Designing a minibinder against YbeY

The target is endoribonuclease YbeY from Streptococcus mutans serotype c.

Target sequence: MYIEMIDETNQVSEEIKNQTLDILEFAAQKTGKEDKEMAVTFVTNERSHELNLKYRDTNRPTDVISLEYKPESSLSFDEEDLADDPDLAEVLTEFDAYIGELFISVDKAREQAQEYGHSFEREMGFLAVHGFLHINGYDHYTPQEEKEMFSLQEEILDAYGLKR

Starting binder: QTTLQEIIATLEKIKADNPGNADVLQEMIQDVRDMENSEDPSRKTLEGHGRLLMLILAALFKEVPKADPNDVQLVKRLTPRWIIDMREYLDNQ

All structures and binding outcomes here are computed, not measured.

1. Against the starting design, L55K is predicted to make a far poorer binder. In binder helix 3, Leu55 rests against target Phe77 and Leu88. Lysine gives up both for a salt bridge to target Asp85, which apparently cannot replace the hydrophobic packing. The starting design remains the running best.

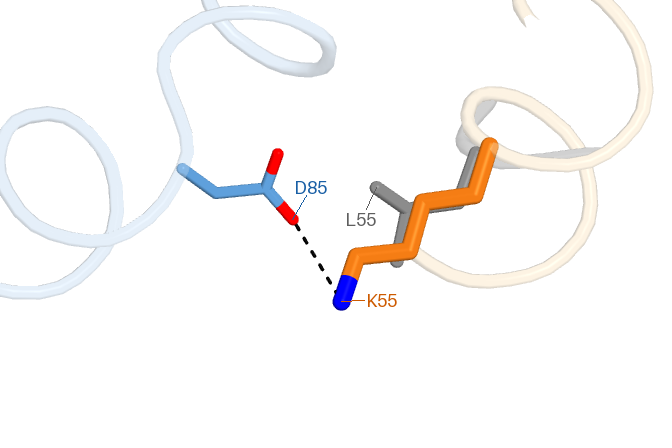
L55K near target Asp85, with the old binder overlaid on the new pose, the old side chain gray, the new one orange and the target blue. These views use one predicted model apiece and draw its polar contacts as dashes; some don't hold up in repeat predictions, and the text doesn't count them.

2. The binder is altered by E47Q+K76H, and its predicted grip loosens greatly. Binder Glu47, in helix 3, hydrogen-bonds to target Ser74, while Lys76, in helix 4, forms salt bridges with target Glu37 and Glu94. The mutant cannot be placed reliably on the target. Lost charge pairing is a plausible cause, but neither mutation can be blamed alone. Both are dropped.

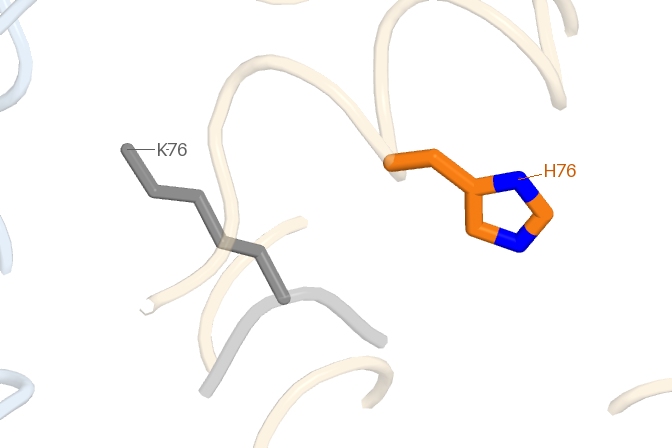
K76H, with the old binder overlaid on the new pose and no target residue near enough to draw.

3. The R87E mutant's modelled grip is tighter than before. In binder helix 4, Arg87 pairs with target Glu72 and hydrogen-bonds to Ser74. Glutamate instead lies against target Pro71 and Glu72, bonding to Ser73 and the loop's backbone. Binder Arg43 and Glu47 also reach target Ser73. This rearranged network may outweigh the lost salt bridge. R87E is carried forward.

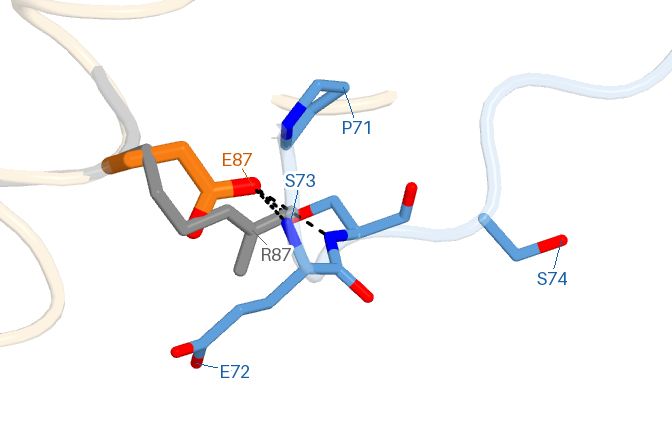
R87E with target Pro71, Glu72, Ser73 and Ser74.

4. Against the running best, Q73R is predicted to weaken binding. Binder Gln73, in helix 4, only grazes target Tyr2 and Glu4, whereas arginine forms a salt bridge with Glu4. Elsewhere, binder contacts shift from target Ser73 to Ser74. These changes do not clearly explain the decline. Gln73 stays.

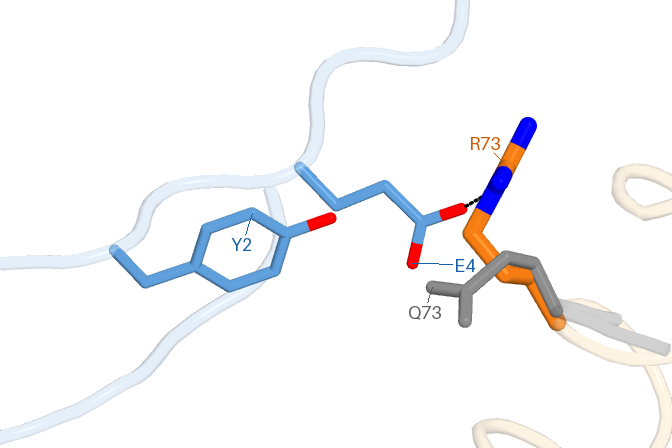
Q73R with target Tyr2 and Glu4.

5. With A58R, the binder's computed grip loosens sharply. Binder Ala58, in helix 3, fits against target Asp87 and Leu88. With arginine there, no dependable binding arrangement emerges, suggesting too little room for a long side chain. Alanine is retained.

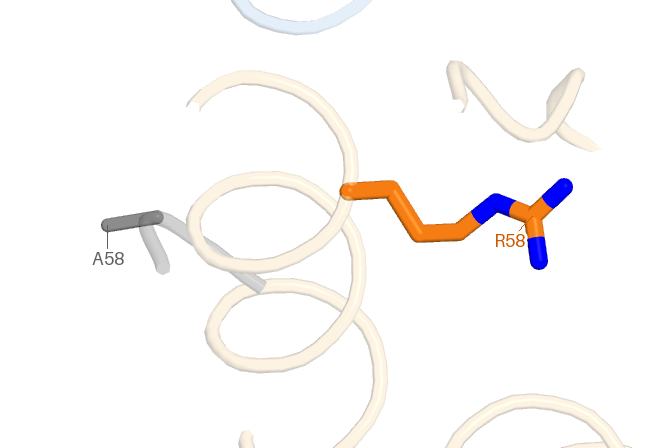
A58R, with the old binder overlaid on the new pose and no target residue within drawing range.

6. The I84R mutant's predicted grip is about the same as before. In binder helix 4, Ile84 contacts target Leu67 and Tyr69. Arginine keeps both and adds a hydrogen bond to the backbone of target Glu68. Its hydrocarbon stem probably stands in for isoleucine, but without a net gain the running best keeps Ile84.

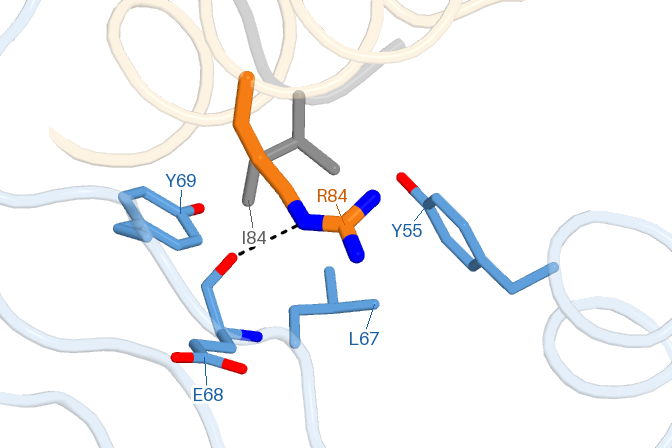
I84R with target Tyr55, Leu67, Glu68 and Tyr69.

7. Compared with the running best, R51L is expected to give a poorer binder. Binder Arg51, in helix 3, leans on target Phe77, and leucine touches both Phe77 and Leu75. However, binder Arg43 and Glu47 lose their hydrogen bonds to target Ser73, which may cost more than the added packing returns. The mutation is discarded.

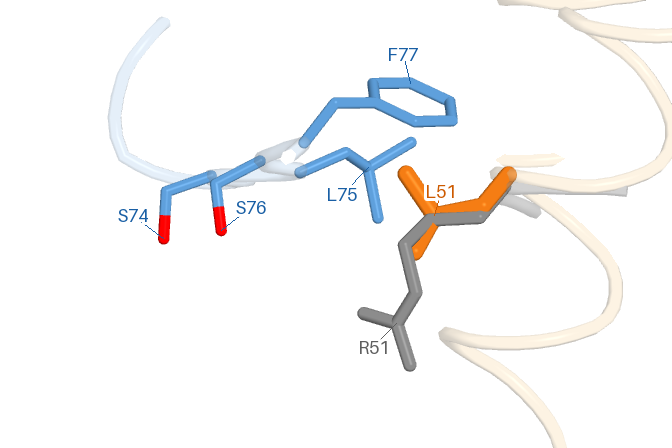
R51L with target Ser74, Leu75, Ser76 and Phe77.

8. The binder receives T2E, and its modelled hold weakens. Neither residue at this binder loop position touches the target consistently. The effect may be indirect: neighbouring Thr3 loses its hydrogen bond to target Lys54, and binder Arg77 leaves target Ala39. Thr2 stays.

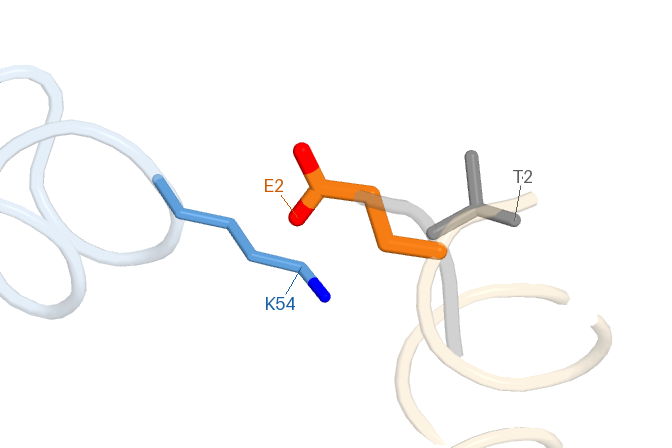
T2E with target Lys54.

9. The T3E mutant's predicted grip is looser than before. In binder helix 1, Thr3 hydrogen-bonds to target Lys54. Glutamate makes this a salt bridge and also bonds to target Tyr55. Yet binder Met54, Arg77 and Arg81 lose contact with target Leu92, Ala39 and Phe103, respectively, so the polar gain may come at the expense of packing. Thr3 is kept.

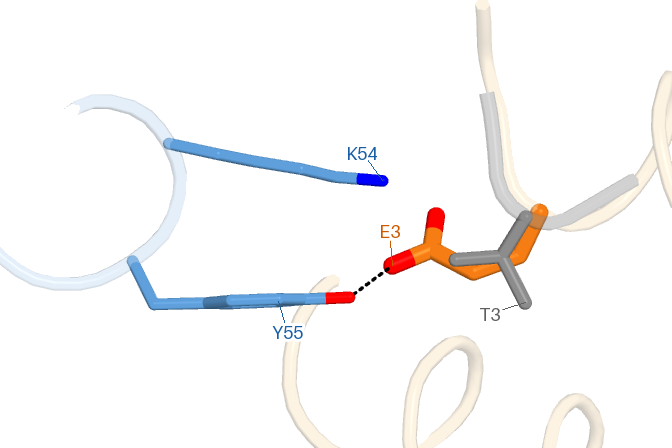
T3E with target Lys54 and Tyr55.

10. Against the running best, R81L is predicted to leave a slightly poorer binder. Binder Arg81, in helix 4, pairs with target Glu101 and touches Phe103, but lies near the like-charged target Arg47. Leucine keeps only the Phe103 contact, and binder Arg77 loses its salt bridge to target Glu4. Relief from repulsion may partly offset these losses. Arg81 remains.

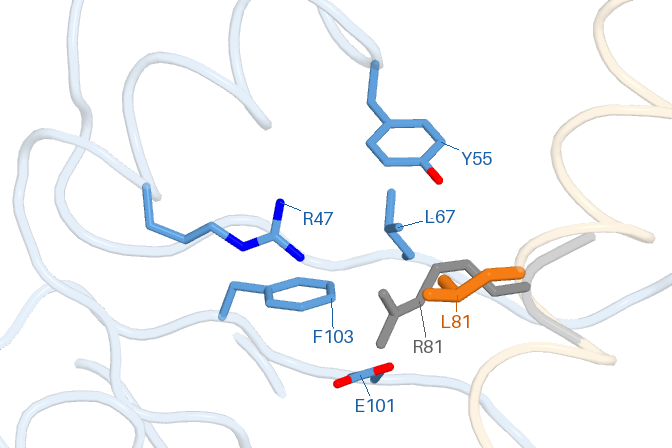
R81L with target Arg47, Tyr55, Leu67, Glu101 and Phe103.

11. The binder is altered by A58F, and its computed grip becomes much looser. Where binder Ala58 meets both target Asp87 and Leu88, phenylalanine meets only Asp87. Since an aromatic ring and arginine both fare badly here, size is a likelier problem than charge. A58F is dropped.

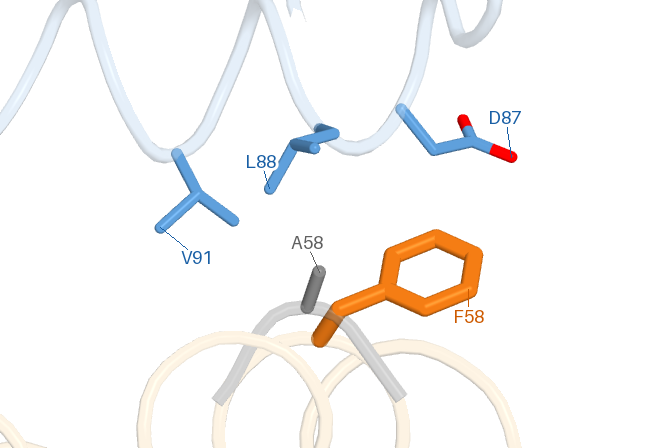
A58F with target Asp87, Leu88 and Val91.

12. The K62R+P80I mutant's predicted grip is tighter than before. In binder helix 3, Lys62 scarcely reaches target Asp87, while arginine forms a salt bridge with Asp85. In helix 4, Ile80 keeps proline's contacts with target Tyr69, Phe95 and Tyr98, and may suit both the helix and this aromatic patch better. The contributions cannot be separated, and both mutations join R87E in the running best.

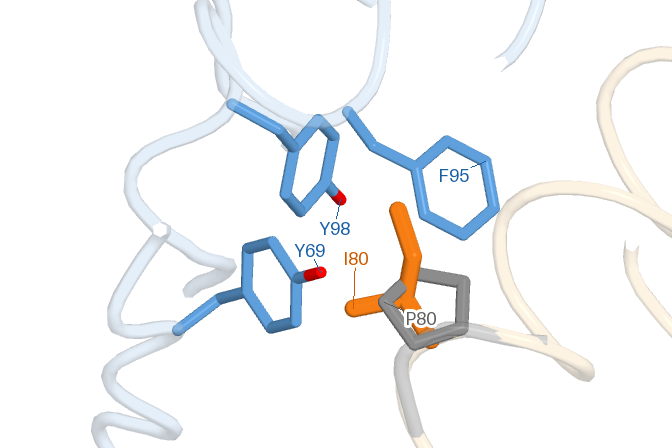
P80I with target Tyr69, Phe95 and Tyr98.

13. Against the running best, M54L+F61K is predicted to leave binding essentially unchanged. In binder helix 3, Met54 spans target Leu75, Phe77, Val91, Leu92 and Phe95, and leucine loses Val91 and Leu92. Further along that helix, Lys61 preserves phenylalanine's contacts with target Asp87 and Val91 and adds a salt bridge to Glu94. A loss and a gain may cancel. Neither mutation is adopted.

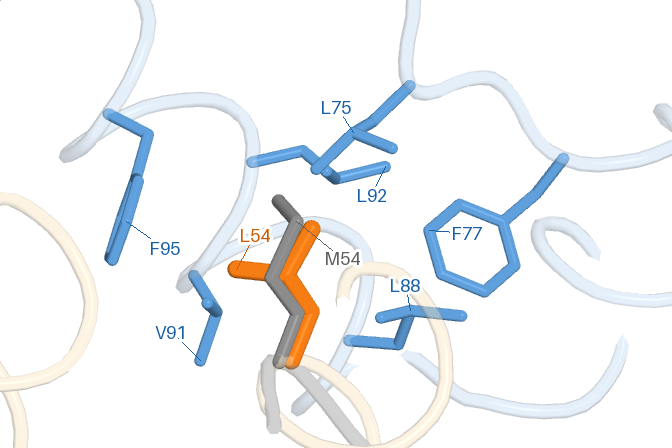
M54L with target Leu75, Phe77, Leu88, Val91, Leu92 and Phe95.

14. With L57H+A58K, the binder's modelled hold weakens greatly. Binder Leu57, in helix 3, covers target Val91 and Phe95, but histidine retains only Phe95. Binder Lys58 gains target Val91 and a salt bridge to Glu90 while losing Leu88. Crowding at position 58 would fit the earlier mutants, although histidine may also contribute. Both are rejected.

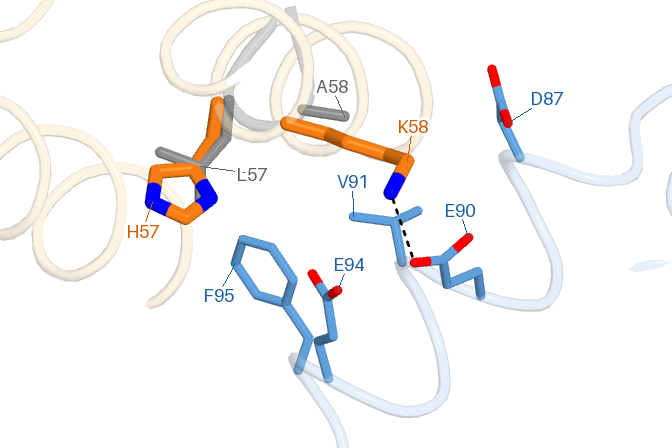
L57H+A58K with target Asp87, Glu90, Val91, Glu94 and Phe95, the old binder overlaid on the new pose.

15. The F61R mutant's computed grip is tighter than before. Binder position 61 trades packing against target Asp87 and Val91 for a salt bridge to Glu94, suggesting that positive charge suits this acidic helix. Binder Gln73, Lys76 and Ile83 also gain contacts with target Glu4, Phe95 and Tyr69, respectively. M54L+F61K makes these same gains without improving, so the difference could lie in arginine itself or in keeping Met54. F61R is carried forward.

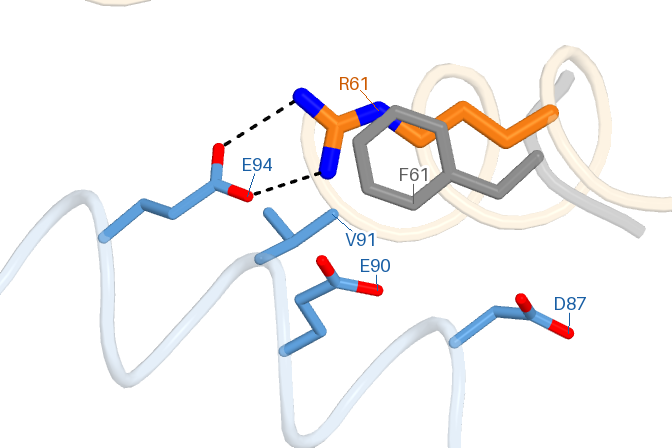
F61R with target Asp87, Glu90, Val91 and Glu94.

16. Against the running best, E87D is predicted to bind about equally well. By now, binder Glu87 rests against the like-charged target Glu72 without its earlier hydrogen bonds. The shorter aspartate exchanges that contact for a hydrogen bond to target Ser73, while binder Gln73 loses its bond to target Glu4 and binder Ile83 leaves target Leu75. The changes seem to balance, and Glu87 stays.

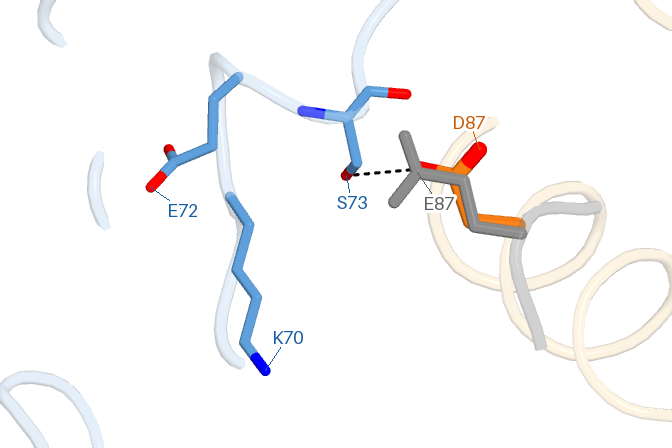
E87D with target Lys70, Glu72 and Ser73.

The best design overall carries F61R+K62R+P80I+R87E. It is predicted to bind far better than the start, with a confidently modelled interface.

Final binder: QTTLQEIIATLEKIKADNPGNADVLQEMIQDVRDMENSEDPSRKTLEGHGRLLMLILAALRREVPKADPNDVQLVKRLTIRWIIDMEEYLDNQ

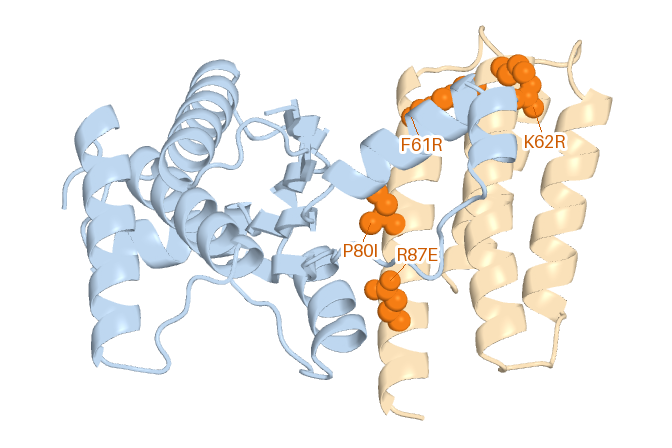
The final complex, with the target pale blue, the binder pale orange and side chains that differ from the start as orange spheres.

Against YbeY, the predictions favor a hydrophobic centre built from binder helices 3 and 4. Binder Met54, Leu55 and Leu57 cover target Phe77, Leu88, Val91, Leu92 and Phe95, while binder Ile80, Ile83, Ile84 and Met86 cover target Tyr69, Leu75, Phe95 and Tyr98. Nonpolar side chains appear to suit these positions, though 84 tolerates arginine. Position 58 does best as a small alanine.

Around this centre, the predictions favor positive side chains facing target acids: binder Arg61 with Glu94, Arg62 with Asp85 and Asp87, Lys76 with Glu37 and Glu94, Arg77 with Glu4, and Arg81 with Glu101. Beside the target loop around Ser74, they favor retaining binder Glu47 and Arg51 and placing either acidic residue at 87.

The changes they disfavor are bulk at binder position 58, lysine at 55, glutamate at 2 or 3, leucine at 51 and arginine at 73. Several of these create a salt bridge yet lower predicted binding, so a new charge pair is most promising where the central packing survives.